# Nanobody edits at the interface with a DUF1905 domain protein

Target, a DUF1905 domain-containing protein from the Terrabacteria group: MAAGDVVRPGLGGEPVGLEFSGEVFEWRGPAPFYFVTVPQEESRLIKSVSSLLTYGWGVIPVRVRIGKTEWKTSLFPKDGLYLLPLKDKVREAESLGEGDTVMVRLEFP

Starting nanobody (VHH): QLQLVESGGGLVQAGGSMRLSCAASRNTFGMIVGWHRQAPGKQRELVAKIVLDTTTYADSVKGRFTISRDNTKNTVYLQMNSLKVEDTAVYYCAAFDFLDQPDYWGQGTQVTVSS

Predicted complex (target, then binder):
């Protein structure tokens, strides 16, 4: 599936997904947190179907794979795009730091 | 475990102001923190949230309500101005851990706006 394809819930019974490449960045507040920005085209696609995917908080639950690591988290909207948070354990397992570019696979439930 | 306790609710006349407080039992770094409300016979709706340094509001309260956070007191506030009768609801403080995905909810505080 090419990046940016429309998500079609309910077709075929398999989870729908997106792949993209993004840069790891650090947000410094009271403590540092690490994210990958979902690119504009993929963010627009997710936003167009977000009412079917989200609950309570406007966040999008996802299963994520980077390298050999797979985990569950939620995307949250910021500045017109979505952010993918990275747990410390994922960053350590995949040796990720600020400025690194990663290939991300998302699956939606 | 995280506990959230709301305070500051009560009765207020339309056009008035009220501030709600939400005391957290520990810091809420790494969480979305915000306020939901549930009016009689309606579904619970998000009113305002803070994630990182970004605040977001429901259209129905924009320009009237302000959410803020005091990290030194582990407390989140909702300043409600220009209150309307339709703002009458139970207001819940809530937090969502965006890394591990559990929700945490307070018991709620009643806000009643009289005409």
């Amino acid at each position: 599936m090419a990046a940016g394809d429309v998500v079609r819930p309910g077709l075929g019974g398999e989870p729908v997904g997106l792949e993209f490449s993004g840069e790891v960045f650090e947000w410094r507040g009271p403590a540092p947190f690490y994210f990958v920005t979902v690119p504009q085209e993929e963010s627009r696609l997710i936003k167009s179907v977000s009412s079917l995917l989200t609950y309570g908080w406007g966040v999008i639950p996802v299963r994520v794979r980077i390298g050999k690591t797979e985990w569950k988290t939620s995307l949250f909207p910021k500045d017109g795009l979505y952010l993918l948070p990275l747990k410390d354990k994922v960053r350590e397992a995949e040796s990720l730091g600020e400025g690194d570019t990663v290939m991300v696979r998302l699956e939606f439930p | 475990q995280l506990q959230l306790v709301e305070s500051g609710g009560g009765l207020v006349q339309a056009g008035g102001s009220m501030r709600l407080s939400c005391a957290a039992s520990r810091n809420t770094f790494g969480m979305i923190v915000g306020w939901h409300r549930q009016a009689p016979g309606k579904q619970r709706e998000l009113v305002a949230k803070i994630v990182l340094d970004t605040t977001t509001y429901a259209d129905s309260v924009k320009g009237r309500f302000t959410i803020s956070r005091d990290n030194t007191k582990n407390t989140v506030y909702l300043q409600m101005n220009s209150l309307k009768v339709e703002d009458t609801a139970v207001y819940y403080c809530a937090a969502f851990d965006f890394l591990d995905q559990p929700d945490y909810w307070g018991q709620g505080t009643q806000v009643t706006v009289s005409s």

The target site is rich in aromatic residues. Its loop residue Trp57 lies against binder Ile32, His36, Leu46, Lys49, Ala94 and Phe96, while target Trp27, Phe33 and Phe76 offer further nonpolar surface. Polar groups on the target include Tyr55, Ser74, Lys78, Lys87 and Asp88.

All structures here are predicted by computer, and outcomes come from scoring their interfaces, not from measurement. Residues are numbered sequentially along each chain, without an antibody numbering scheme. Every edit is to the binder, and each variant is compared with the parent sequence, the best design up to that point.

## Phenylalanine 29 to glycine

Phe29, in CDR1, rests on target Pro30 and Phe33. The glycine variant is a poorer predicted binder and is set aside. Gly29 only grazes these residues, and binder Asp53 loses its salt bridge to target Lys78. Removing the ring probably costs packing and may loosen the loop.

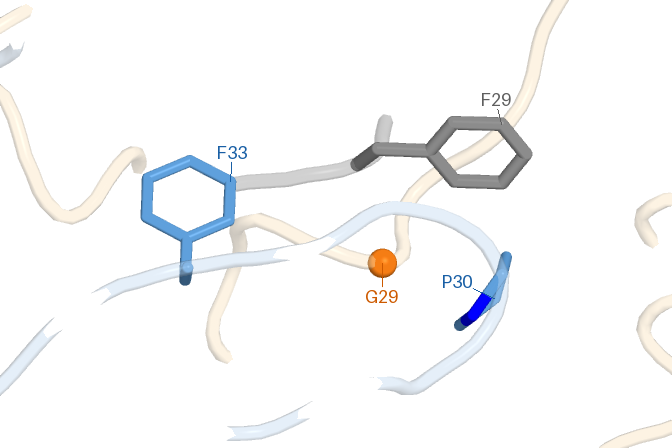
Phenylalanine 29 to glycine beside target Pro30 and Phe33, with the old side chain in gray, the new residue in orange and the target in blue. In every panel, a dashed line is a polar contact in that particular model; some don't hold up in repeat predictions, and the text doesn't count them.

## Glycine 30 to arginine, valine 51 to leucine and leucine 52 to isoleucine

Gly30 hardly reaches target Phe33. In CDR2, Val51 contacts target Phe76, and Leu52 contacts target Trp27, Phe35, Phe76 and Lys78. Predicted affinity increases, and all three edits enter the parent sequence.

Arg30 lies against target Phe33, hydrogen-bonds to the backbone of target Pro32 and forms a salt bridge with target Asp88. Leu51 spans target Trp27 and Phe76, while Ile52 meets target Trp27 and Phe33. Arginine's long stem and charged tip plausibly suit a ring near an acid, though this variant cannot separate the three contributions.

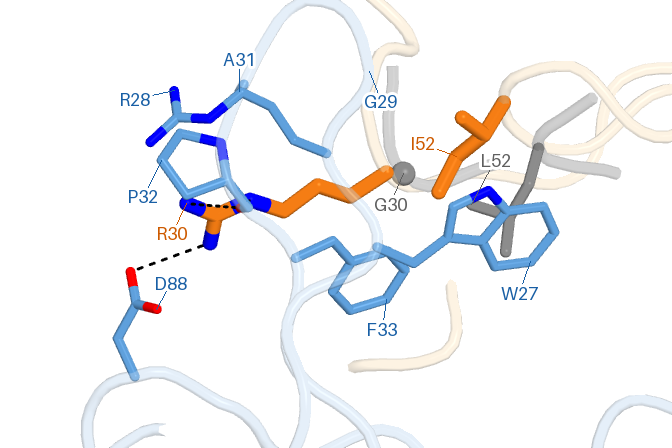
Leucine 52 to isoleucine and glycine 30 to arginine, with target Trp27, Pro32, Phe33 and Asp88.

## Isoleucine 32 to leucine

Ile32, in CDR1, touches target Trp57 and Phe76. Leucine is superior by the score and is carried forward. Leu32 stays against target Trp57 and no new contact appears, so the contacts do not explain the gain.

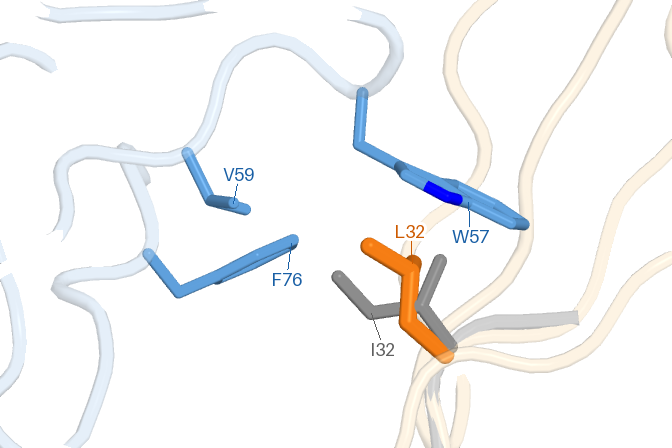
Isoleucine 32 to leucine, with target Trp57, Val59 and Phe76.

## Valine 33 to threonine

Val33, in CDR1, makes only marginal contact with target Trp57. The edit is predicted to weaken binding greatly and is dropped. Thr33 is equally peripheral, but binder Arg30 loses its hydrogen bond and salt bridge. A hydroxyl in place of a methyl group may disturb how the loop is supported.

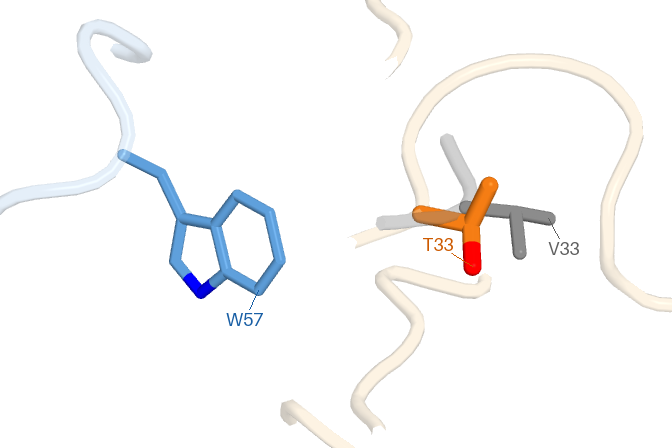
Valine 33 to threonine, near target Trp57.

## Alanine 94 to valine

Ala94, at the start of CDR3, sits against target Trp57. Predicted affinity decreases sharply, and alanine stays. The variant cannot be placed reliably on the target. One inference is that a branched side chain crowds the space that the tryptophan occupies.

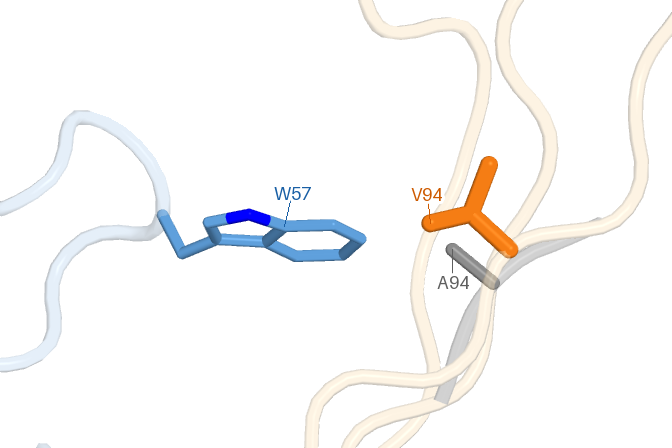
Alanine 94 to valine, with target Trp57.

## Phenylalanine 96 to histidine and leucine 99 to aspartate

In CDR3, Phe96 contacts target Trp57, Val59 and Ser74, and Leu99 contacts target Lys87. This variant is a better predicted binder and becomes the parent sequence.

His96 still lies against target Trp57 and adds hydrogen bonds to target Tyr55 and Ser74. Binder Asp103 also gains a hydrogen bond to that tyrosine. A polar ring appears to suit this mix of aromatic surface and hydroxyls. Asp99 touches target Lys87 and may complement its charge, although no salt bridge is modelled.

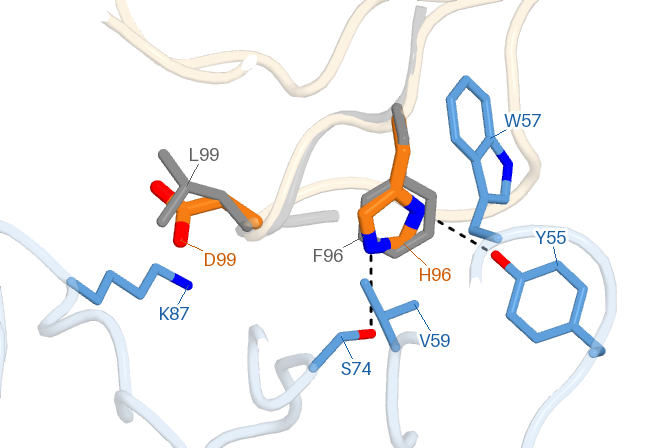
Phenylalanine 96 to histidine and leucine 99 to aspartate, with target Tyr55, Trp57, Ser74 and Lys87.

## Threonine 54 to valine and alanine 94 to lysine

Thr54, in CDR2, meets target Trp27 and Phe76, and Ala94 adjoins target Trp57. By the score the pair is far inferior, and neither edit is kept. Neither new residue holds a consistent target contact, and binder Asp103 loses its hydrogen bonds to target Tyr55 and Trp57. A long, charged lysine probably fits badly here, but the valine may share responsibility.

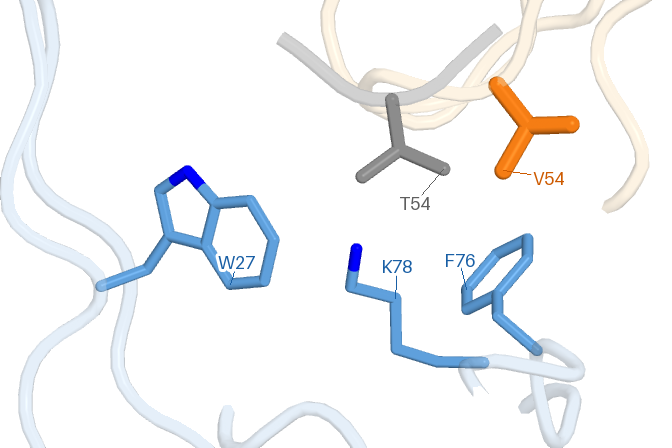
Threonine 54 to valine, with target Trp27, Phe76 and Lys78.

## Arginine 30 to methionine, alanine 94 to phenylalanine and phenylalanine 98 to leucine

Arg30 engages target Ala31, Pro32, Phe33 and Asp88, and Ala94 touches target Trp57. Phe98, in CDR3, contacts target Phe33, Ser74, Phe76 and Pro85, with a backbone hydrogen bond to target Thr73. The result is a much poorer predicted binder, and the parent sequence stands.

The nanobody shifts, Met30 disengages and Leu98 retains only target Phe33 and Pro85. Phe94 reaches target Trp57, but that residue loses its contact with binder Leu46 and its hydrogen bond with binder Lys49. Crowding and lost anchoring may both contribute.

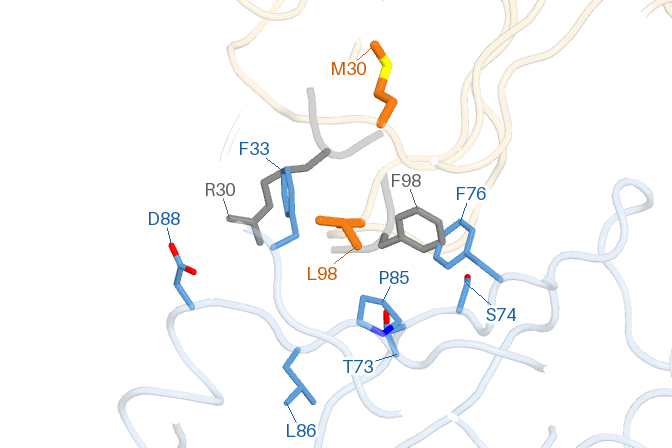
Phenylalanine 98 to leucine and arginine 30 to methionine, with target Phe33, Phe76, Pro85 and Asp88.

## Glycine 34 to glutamate and alanine 95 to glutamine

Gly34, in CDR1, and Ala95, in CDR3, both skim target Trp57. Together the edits are predicted to weaken binding severely and are discarded. No dependable binding arrangement emerges, perhaps because larger polar side chains lack room beside the tryptophan.

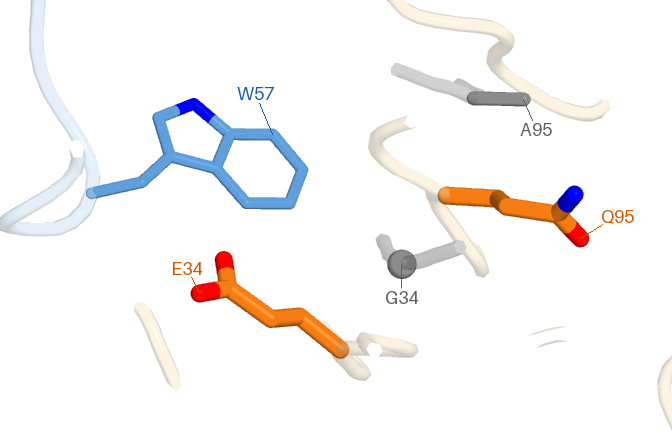
Glycine 34 to glutamate and alanine 95 to glutamine, near target Trp57.

## Threonine 54 to serine and glutamine 101 to glutamate

Thr54 lies on target Trp27 and Phe76, while Gln101, in CDR3, brushes target Ser74. Predicted affinity is essentially unchanged, so the parent sequence is retained. Ser54 keeps both aromatic contacts, suggesting that threonine's methyl group is dispensable. Glu101 finds no lasting partner on the target.

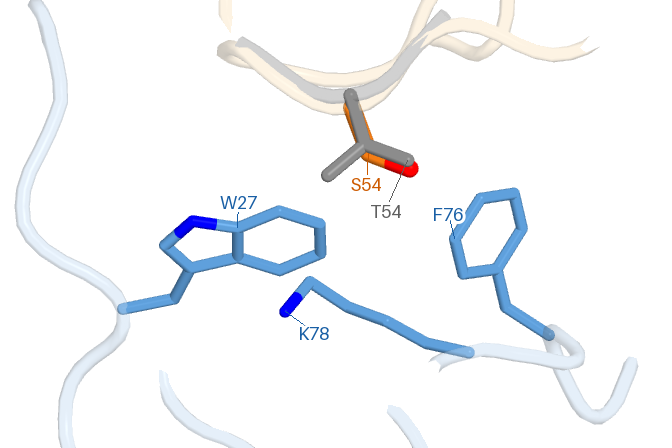
Threonine 54 to serine, with target Trp27, Phe76 and Lys78.

## Leucine 32 to isoleucine, isoleucine 52 to leucine and histidine 96 to phenylalanine

These edits restore starting residues. Leu32 touches target Trp57 and Phe76, Ile52 touches target Trp27 and Phe33, and His96 hydrogen-bonds to target Tyr55 and Ser74. The variant is inferior by the score and is not adopted.

Ile32 and Leu52 keep the same partners, whereas Phe96 cannot make histidine's hydrogen bonds, and binder Asp103 loses its own to target Tyr55. This points to the polar network as the cause, without isolating it.

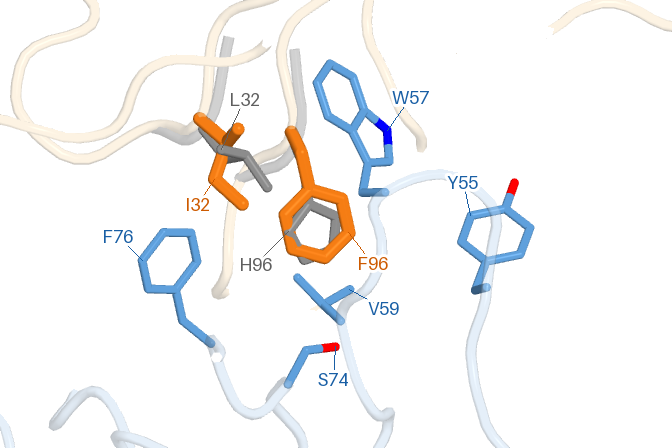
Histidine 96 to phenylalanine and leucine 32 to isoleucine, with target Tyr55, Trp57, Ser74 and Phe76.

## Leucine 51 to valine, aspartate 99 to alanine and aspartate 103 to phenylalanine

Leu51 contacts target Trp27 and Phe76, and Asp99 contacts target Lys87. Asp103, in CDR3, hydrogen-bonds to target Tyr55 and Trp57. A large decrease in predicted affinity leaves the parent sequence in place.

The binder moves, and the shorter Val51 and Ala99 scarcely reach the target. Phe103 lies against target Tyr55, Trp57 and Val59, but this packing apparently cannot offset the lost hydrogen bonds and contacts.

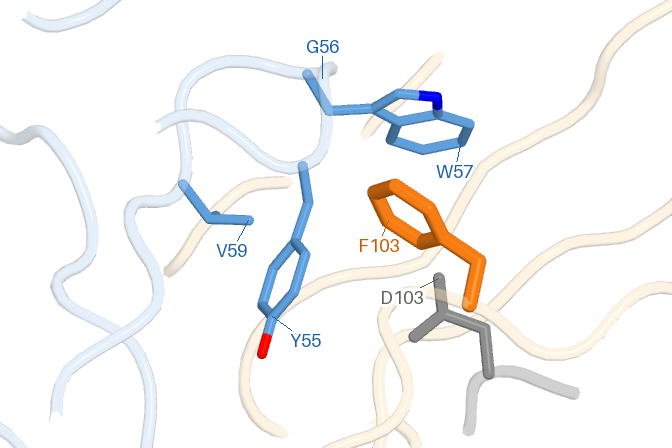
Aspartate 103 to phenylalanine, with target Tyr55, Gly56, Trp57 and Val59.

## Glutamine 101 to glutamate

Gln101, in slight contact with target Ser74, is now edited alone. The variant is about level by the score and is not carried forward. Glu101 only grazes target Lys72, probably too loosely to benefit from the opposite charge.

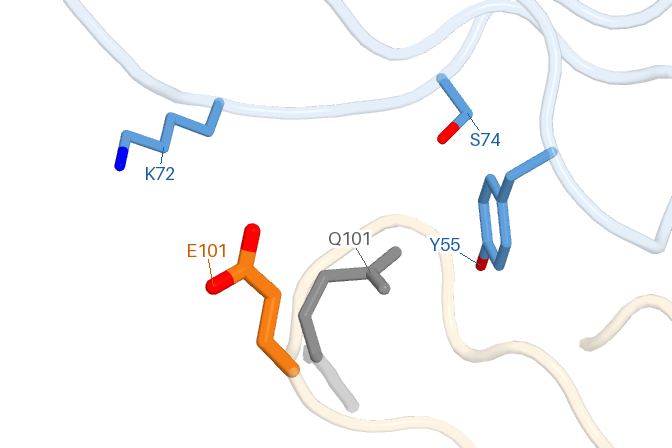
Glutamine 101 to glutamate, with target Tyr55, Lys72 and Ser74.

## Glycine 34 to methionine, leucine 51 to tryptophan and histidine 96 to tyrosine

Gly34 borders target Trp57, Leu51 spans target Trp27 and Phe76, and His96 engages target Tyr55, Trp57 and Ser74. This is a far poorer predicted binder, and the edits are dropped.

All three larger residues find contacts: Met34 with target Trp57, Trp51 with target Phe35, Phe76, Leu83 and Pro85, and Tyr96 with histidine's partners. However, the hydrogen bond from position 96 to target Tyr55 disappears, and binder His36 and Leu46 part from target Trp57. The added bulk may push that tryptophan off the framework.

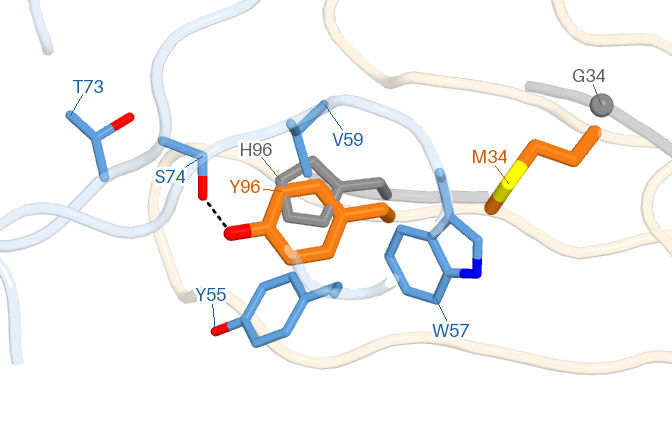
Histidine 96 to tyrosine and glycine 34 to methionine, with target Tyr55, Trp57 and Ser74.

## Glutamine 101 to aspartate

Gln101 sits just within reach of target Ser74. Aspartate is predicted to leave binding much the same, and glutamine stays. Asp101 makes no persistent target contact, consistent with a position at the edge of the interface.

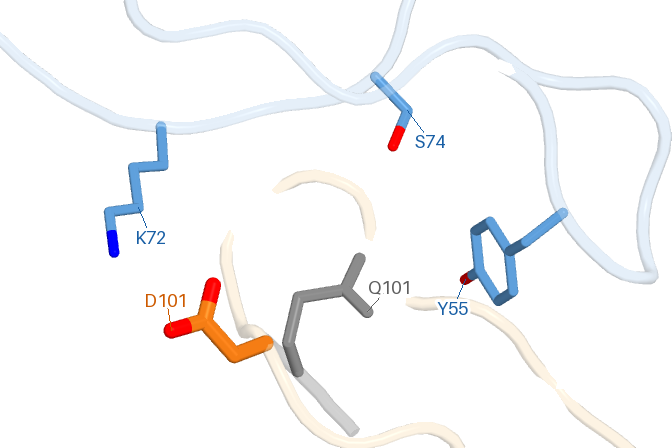
Glutamine 101 to aspartate, with target Tyr55, Lys72 and Ser74.

## Leucine 51 to serine, histidine 96 to tryptophan and phenylalanine 98 to serine

Leu51 and Phe98 both rest on target Phe76, among other residues, while His96 links target Tyr55 and Ser74. Predicted affinity decreases steeply, and the variant is rejected. Its placement is too uncertain to assign contacts. The serines presumably remove nonpolar packing, and tryptophan may be too large for position 96.

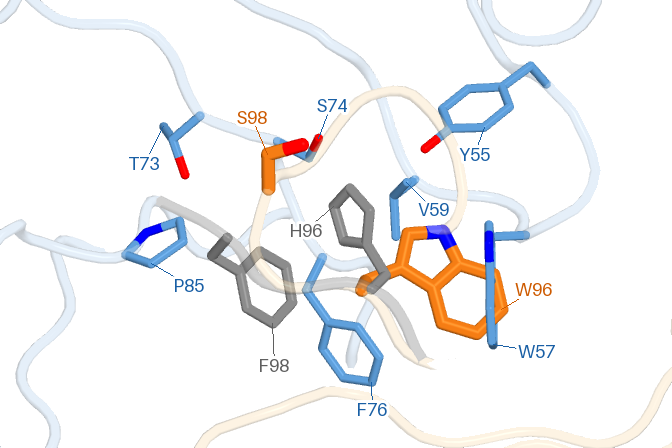
Phenylalanine 98 to serine and histidine 96 to tryptophan, laid onto the parent sequence's pose, with target Tyr55, Trp57, Ser74, Phe76 and Pro85.

## Arginine 30 to valine

Arg30 touches target Ala31 and Phe33, hydrogen-bonds to target Pro32 and pairs with target Asp88. Valine is far inferior by the score, so arginine remains. Val30 has no stable target contact, and the nanobody shifts. This single edit suggests that arginine's reach and charge hold the binder in position, in keeping with the methionine variant.

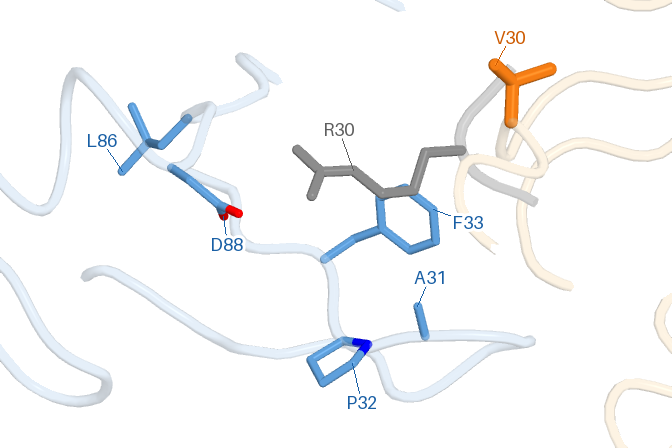
Arginine 30 to valine, with target Ala31, Pro32, Phe33 and Asp88.

## Leucine 51 to isoleucine and proline 102 to threonine

Leu51 lies across target Trp27 and Phe76, whereas Pro102, in CDR3, has no regular target partner. The edits are predicted to weaken binding and are not kept. Ile51 retains only target Phe76, Thr102 stays unengaged, and binder Asp53 loses its hydrogen bond to target Trp27. A looser hold on that tryptophan may be responsible, as may the loss of proline's rigidity.

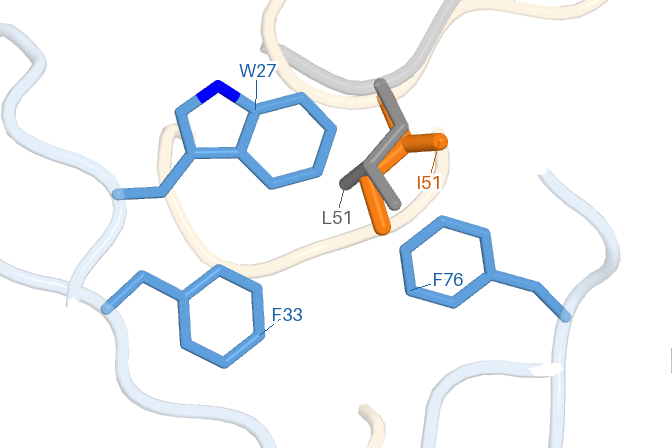
Leucine 51 to isoleucine, with target Trp27, Phe33 and Phe76.

## The final design and what the predictions favor

The best design combines glycine 30 to arginine, isoleucine 32 to leucine, valine 51 to leucine, leucine 52 to isoleucine, phenylalanine 96 to histidine and leucine 99 to aspartate. It is a far better predicted binder than the starting nanobody, and its interface is modelled with confidence.

Final sequence: QLQLVESGGGLVQAGGSMRLSCAASRNTFRMLVGWHRQAPGKQRELVAKILIDTTTYADSVKGRFTISRDNTKNTVYLQMNSLKVEDTAVYYCAAHDFDDQPDYWGQGTQVTVSS

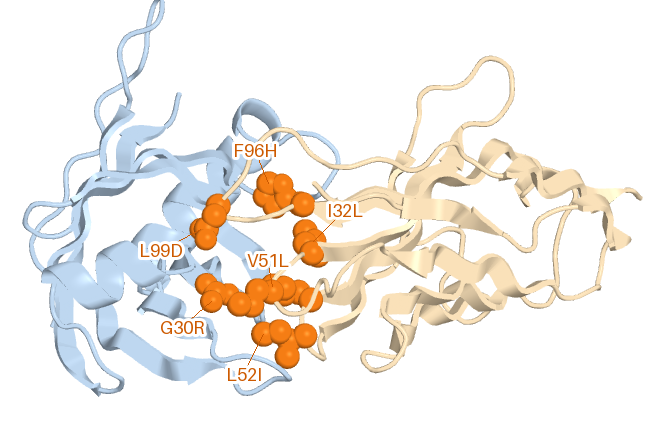
The final complex, with the target in pale blue, the binder in pale orange and side chains that differ from the start as orange spheres.

The predictions favor a binder that cradles target Trp57 with Leu32, His36, Leu46 and Lys49 while keeping positions 34 and 94 small. They also favor nonpolar cover for target Trp27, Phe33 and Phe76, supplied by binder Leu51, Ile52 and Phe98, with a ring at binder position 29 against target Pro30.

Polar side chains are favored where they have specific partners. Binder Arg30 reaches target Asp88 and the backbone of target Pro32, while binder His96 and Asp103 together hydrogen-bond to target Tyr55, Trp57 and Ser74. Binder position 101 tolerates either acid without predicted gain, and serine appears acceptable at position 54.

The predictions argue against enlarging binder positions 34, 94 or 96, putting threonine at 33, replacing Arg30 with a nonpolar residue, or shrinking positions 29, 51 and 98. The evidence is most direct at positions 29, 30, 32, 33, 94 and 101, which are edited singly. The other preferences are inferred from combined edits and modelled contacts.